# Designing a nanobody against a winged helix-turn-helix protein

The target was a winged helix-turn-helix domain-containing protein from Dokdonella.

Target sequence, possibly a single domain: MRSPITYLFDDFRLDRSARELRRDGVPVTVPTRVFDCLLYLIENRERAVGRDELVAALWGRVDVSDAQLGQIVLRARRAIGDDGNDQRYIRTMPKFGYRWLA

Starting nanobody, numbered sequentially: QVQLQESGGGLVQAGGSLRLSCVASGRTSDTNISVWFRQAPGKERKFVAAIKDGRGTYAESVKGRFTISRDNAKNTVHLQMNSLKPEDTAVYYCHSFDFLEGRSYWGKGTQVTVSS

Every structure and binding effect described here was inferred by computation, not observed in an experiment.

## 1. Glycine 102 to glutamate

We began in the binder's CDR3, where the backbone of Gly102 hydrogen-bonded to target Arg16. Mutating it to glutamate was strongly disfavored by the calculation, and the complex could not be modelled reliably. A nearby arginine might seem to invite an acid, but this spot may need glycine's small size or flexibility.

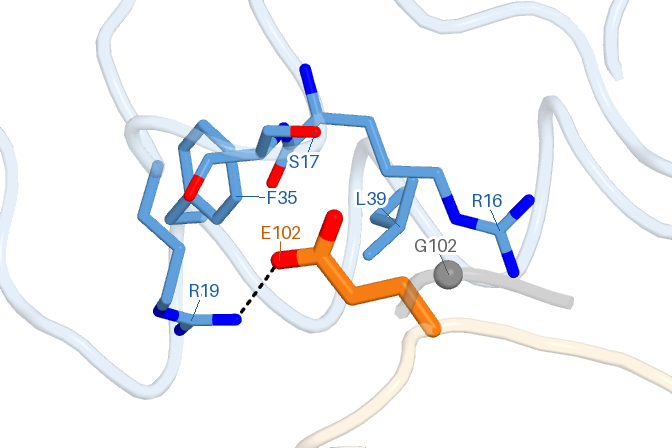
Glycine 102 to glutamate, with the old side chain gray, the new one orange, and target residues, including Arg16 and Leu39, blue. These views use one predicted model apiece and draw its polar contacts as dashes; the text follows the consensus of the predictions, so the two can differ.

## 2. Phenylalanine 97 to tyrosine

Also in CDR3, Phe97 lay against the target's helical Leu39, Tyr40 and Glu43. The tyrosine variant ranked far lower, with no dependable binding geometry. Tyrosine adds only a hydroxyl, so the site may lack room or a polar partner for it.

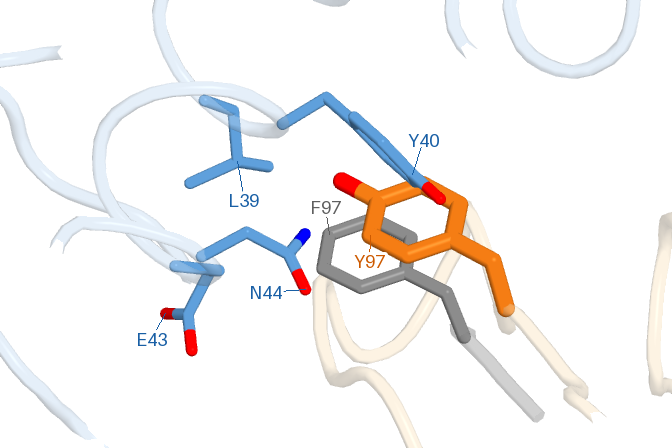
Phenylalanine 97 to tyrosine, beside target Leu39, Tyr40 and Glu43.

## 3. Phenylalanine 97 to tryptophan, glycine 102 to aspartate

This variant altered both the ring against target Leu39, Tyr40 and Glu43 and the glycine bonded to target Arg16. It was far inferior by the score, and its placement was uncertain. Either mutation could have crowded the interface.

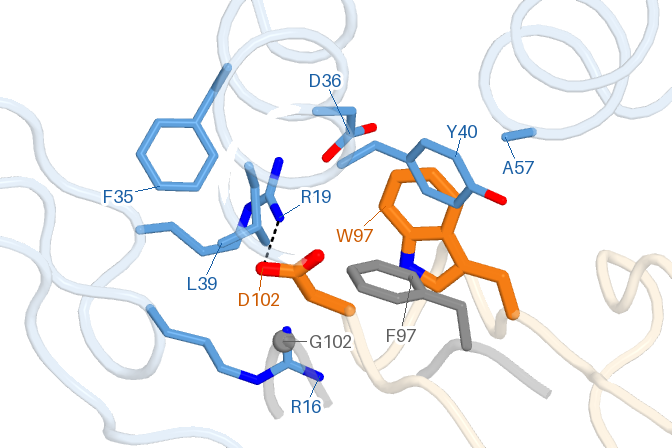
Phenylalanine 97 to tryptophan and glycine 102 to aspartate, near target Arg16, Leu39 and Tyr40.

## 4. Glycine 56 to valine, leucine 100 to glycine

Gly56 in CDR2 grazed target Val62, and Leu100 in CDR3 grazed target Arg16. With both mutated, the modelled interface improved, and the pair entered the baseline, our running best design. Val56 only brushed target Gly60, while Gly100 brushed Arg16 and Ser17. Such faint contacts neither explained the gain nor showed which mutation supplied it.

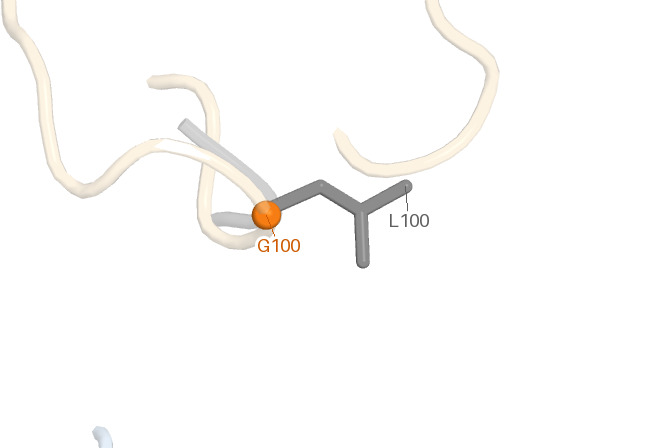
Leucine 100 to glycine, with no target residue close enough to draw.

## 5. Isoleucine 33 to phenylalanine

In CDR1, Ile33 rested on the target's helical Ala56 and Ala57. Phenylalanine was expected to enhance affinity and joined the baseline. It kept both alanine contacts and also reached target Tyr40, so the larger ring probably covered more of this hydrophobic patch.

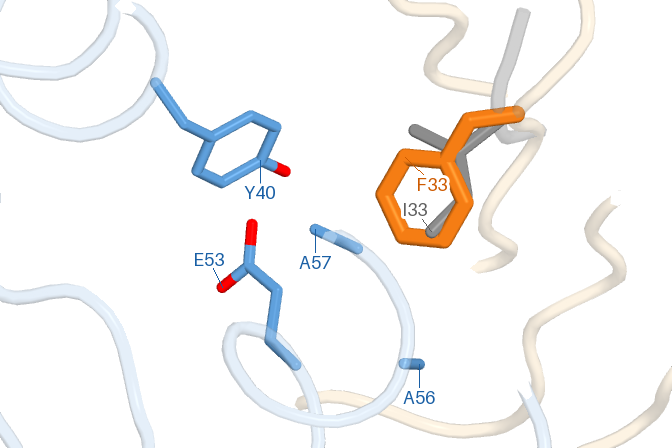
Isoleucine 33 to phenylalanine, beside target Tyr40, Ala56 and Ala57.

## 6. Phenylalanine 97 to tryptophan, serine 104 to threonine

Here we changed the ring against target Leu39, Tyr40 and Glu43 together with CDR3's Ser104, which hydrogen-bonded to target Asn44. The calculation heavily disfavored the pair and gave no trustworthy arrangement. Tryptophan, shared with variant 3, was the natural suspect, but it was never tested alone.

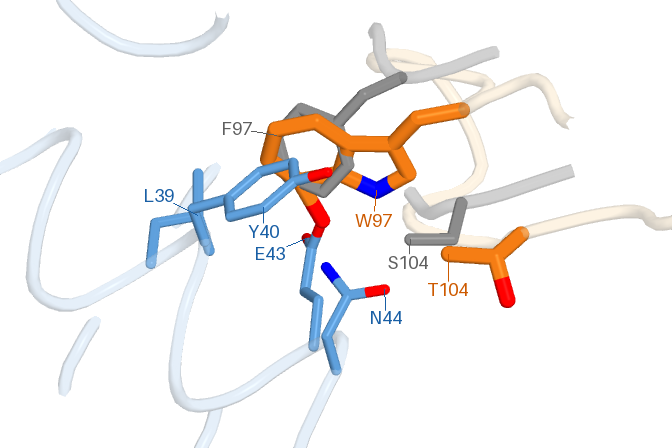
Phenylalanine 97 to tryptophan and serine 104 to threonine, near target Leu39, Tyr40, Glu43 and Asn44.

## 7. Threonine 31 to leucine

Thr31 in CDR1 had no persistent contact with the target. Leucine ranked about level, so the baseline stood. It found no steady partner either, presumably leaving its hydrophobic surface unused.

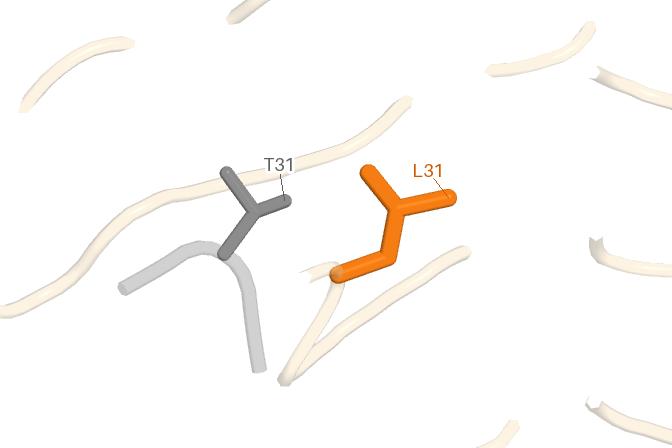
Threonine 31 to leucine, with no target residue within drawing range.

## 8. Threonine 57 to tryptophan

Thr57 in CDR2 leaned on target Ala56. Tryptophan was expected to reduce affinity and was dropped. It touched more of the target, adding Arg61 and Val62, but binder Arg55 lost its hydrogen bond to the backbone of target Trp59. The bulky ring may have pushed CDR2 out of position.

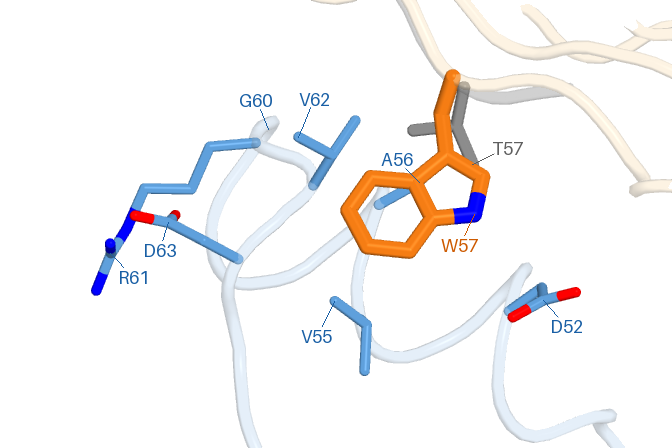
Threonine 57 to tryptophan, near target Ala56, Arg61 and Val62.

## 9. Glycine 102 to leucine

We returned to the glycine whose backbone bonded to target Arg16. With leucine, the modelled interface deteriorated sharply. That bond survived, the side chain met target Arg16 and Leu39, and binder Glu101 gained a backbone hydrogen bond to Arg16. However, binder Phe99 lost contact with target Tyr40. Since glutamate had also fared badly, the likely problem was having a side chain here, whatever its charge.

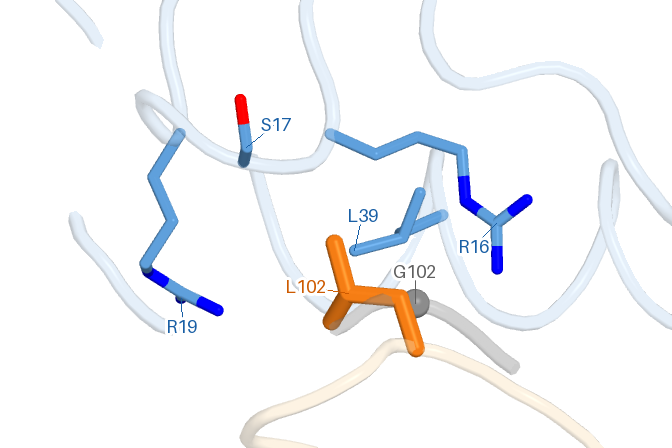
Glycine 102 to leucine, near target Arg16 and Leu39.

## 10. Threonine 57 to glycine

This mutation removed the binder side chain resting on target Ala56. The variant ranked higher and became the baseline. Gly57 only skimmed target Gly60 and Val62, but the binder's framework Phe47 now reached Val62, and binder Val56 formed a backbone-to-backbone hydrogen bond with Gly60. Taken with the tryptophan result, this suggested that less bulk let CDR2 settle against the target loop.

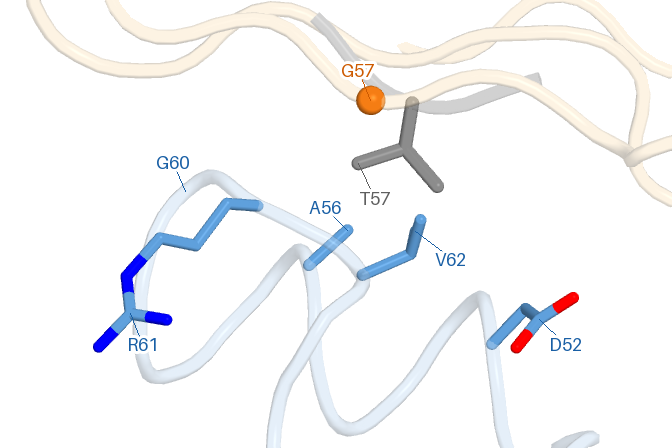
Threonine 57 to glycine, near target Ala56, Gly60 and Val62.

## 11. Valine 56 to aspartate

Binder Val56 now held target Gly60 through its backbone. Aspartate left predicted affinity essentially unchanged and was not adopted. The hydrogen bond persisted, as one might expect of a bond that uses no side-chain atoms.

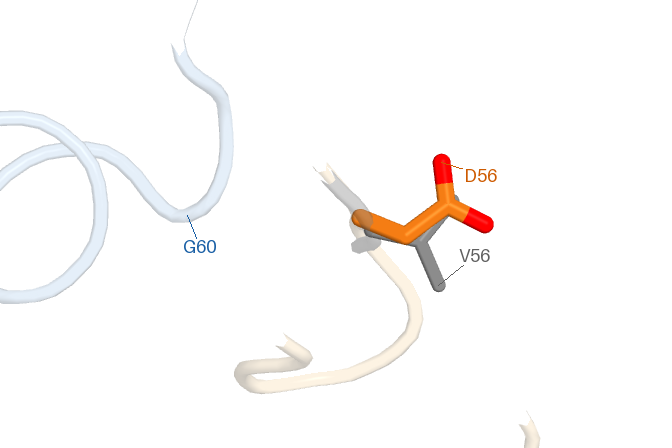
Valine 56 to aspartate, beside target Gly60.

## 12. Phenylalanine 33 to glutamate

Binder Phe33 covered target Tyr40, Ala56 and Ala57. Glutamate ranked far below the baseline and yielded no reliable model of the complex. A patch that accepted isoleucine and preferred phenylalanine probably could not compensate for burying a charge.

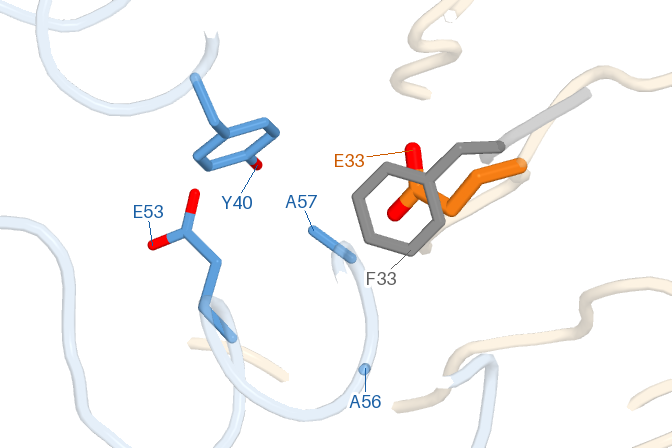
Phenylalanine 33 to glutamate, near target Tyr40, Glu53, Ala56 and Ala57.

## 13. Tyrosine 58 to leucine

Tyr58 in CDR2 made only glancing contact with target Val62. By the score, leucine was neither superior nor inferior, and tyrosine stayed. The contact remained marginal, suggesting that the ring contributed little.

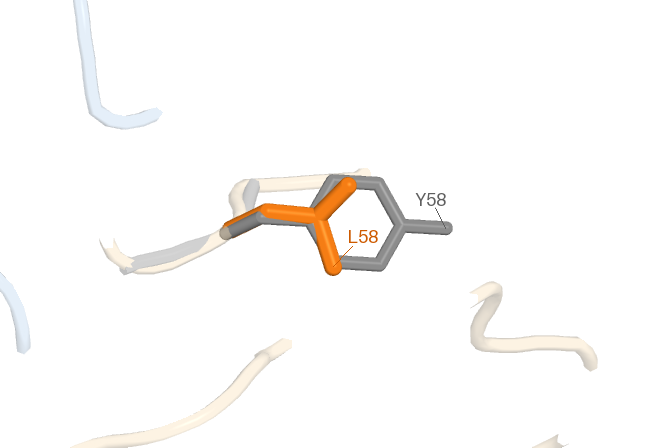
Tyrosine 58 to leucine, with no target residue near enough to show.

## 14. Phenylalanine 33 to leucine, phenylalanine 97 to tyrosine

Both binder rings touched target Tyr40, with Phe33 also covering Ala56 and Ala57, and Phe97 meeting Leu39 and Glu43. Mutating them together was expected to reduce affinity greatly. Leu33 kept its partners, but Tyr97 lost target Leu39, and binder Phe99 lost Tyr40. New contacts from binder Lys52 to target Ala57 and from the backbone of binder Glu101 to target Arg16 evidently did not compensate. Variant 2 made tyrosine the likelier cause, though leucine's share remained unknown.

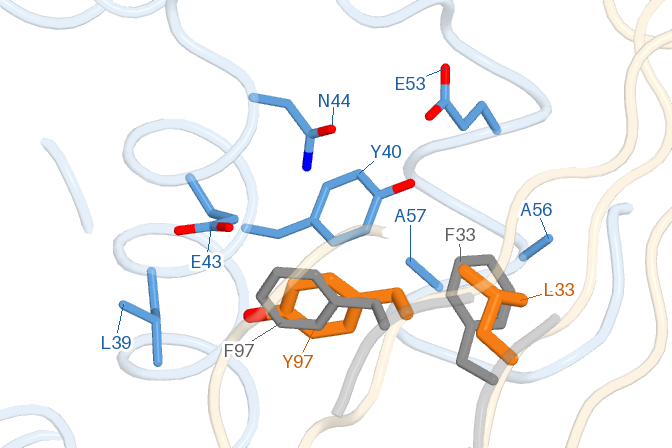
Phenylalanine 33 to leucine and phenylalanine 97 to tyrosine, near target Leu39, Tyr40, Ala56 and Ala57.

## 15. Tyrosine 58 to phenylalanine

This mutation took the hydroxyl off the binder ring that grazed target Val62. The calculation was largely indifferent, and the baseline was retained. Phenylalanine grazed the same residue, consistent with a tolerant position at the rim.

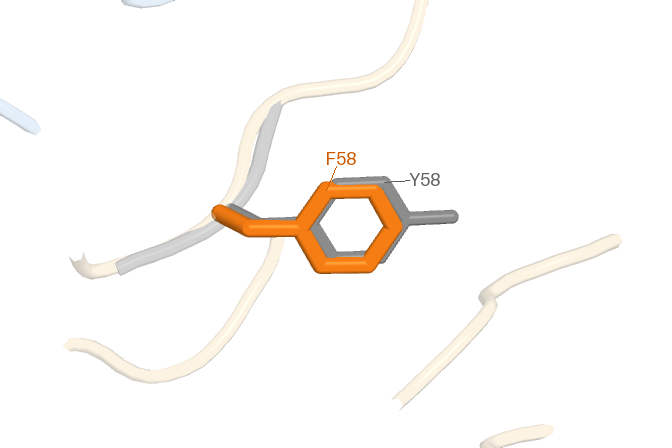
Tyrosine 58 to phenylalanine, with no target residue close enough to appear.

## 16. Valine 56 to arginine

Here a positive charge replaced the binder valine whose backbone bonded to target Gly60. The ranking hardly moved, so we kept valine. The bond again survived, and with both charges tolerated, the backbone appeared to matter more than the side chain.

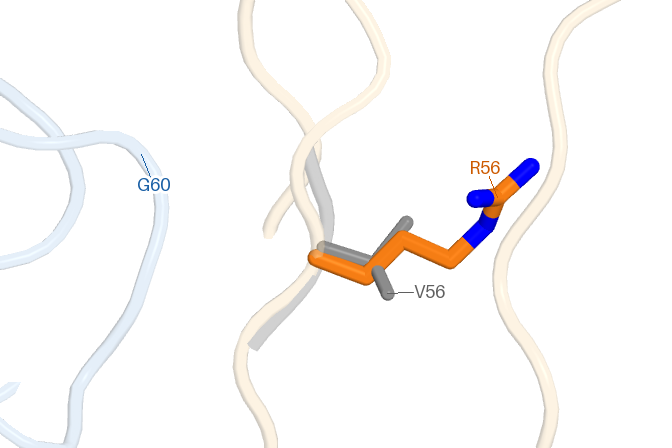
Valine 56 to arginine, beside target Gly60.

## What this target wants from a binder

The best design was variant 10, which ranked far above the start and had a confidently predicted interface. It carried isoleucine 33 to phenylalanine, glycine 56 to valine, threonine 57 to glycine and leucine 100 to glycine.

Final sequence: QVQLQESGGGLVQAGGSLRLSCVASGRTSDTNFSVWFRQAPGKERKFVAAIKDGRVGYAESVKGRFTISRDNAKNTVHLQMNSLKPEDTAVYYCHSFDFGEGRSYWGKGTQVTVSS

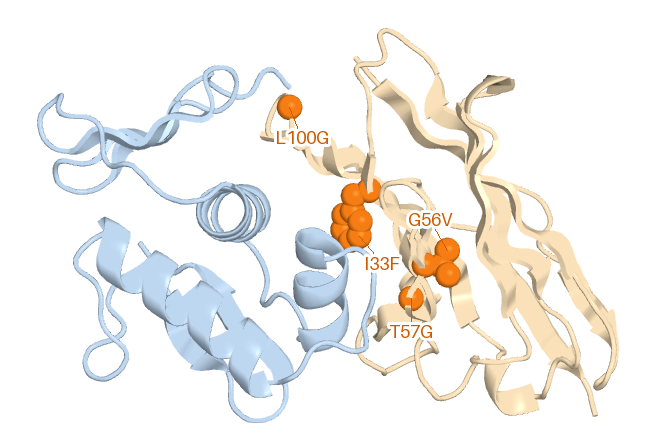
The final complex, with the target pale blue, the binder pale orange, and side chains that differ from the start as orange spheres.

The predictions favored hydrophobic rings around target Tyr40: binder Phe33 bridging to Ala56 and Ala57, and Phe97 spanning Leu39 and Glu43. Binder Phe99, never mutated, also met Tyr40 and bonded through its backbone to target Arg19. Other modelled support, not tested individually, came from the binder's framework Phe37 and Phe47 against target Glu53, and from hydrogen bonds joining binder Lys52, Arg55, His95 and Ser104 to target Ala57, Trp59, Tyr40 and Asn44, respectively.

Beside the target's loops, the predictions favored glycine at binder positions 57 and 102, apparently leaving room for backbone hydrogen bonds to target Gly60 and Arg16. Binder positions 31, 56 and 58 tolerated the substitutions tried.

They argued against a negative charge at binder position 33, tyrosine and probably tryptophan at 97, bulk at 57, and any of the side chains tried at 102. A larger residue helped when it extended the hydrophobic patch, but ranked lower when its extra contacts came at the expense of a neighbor's.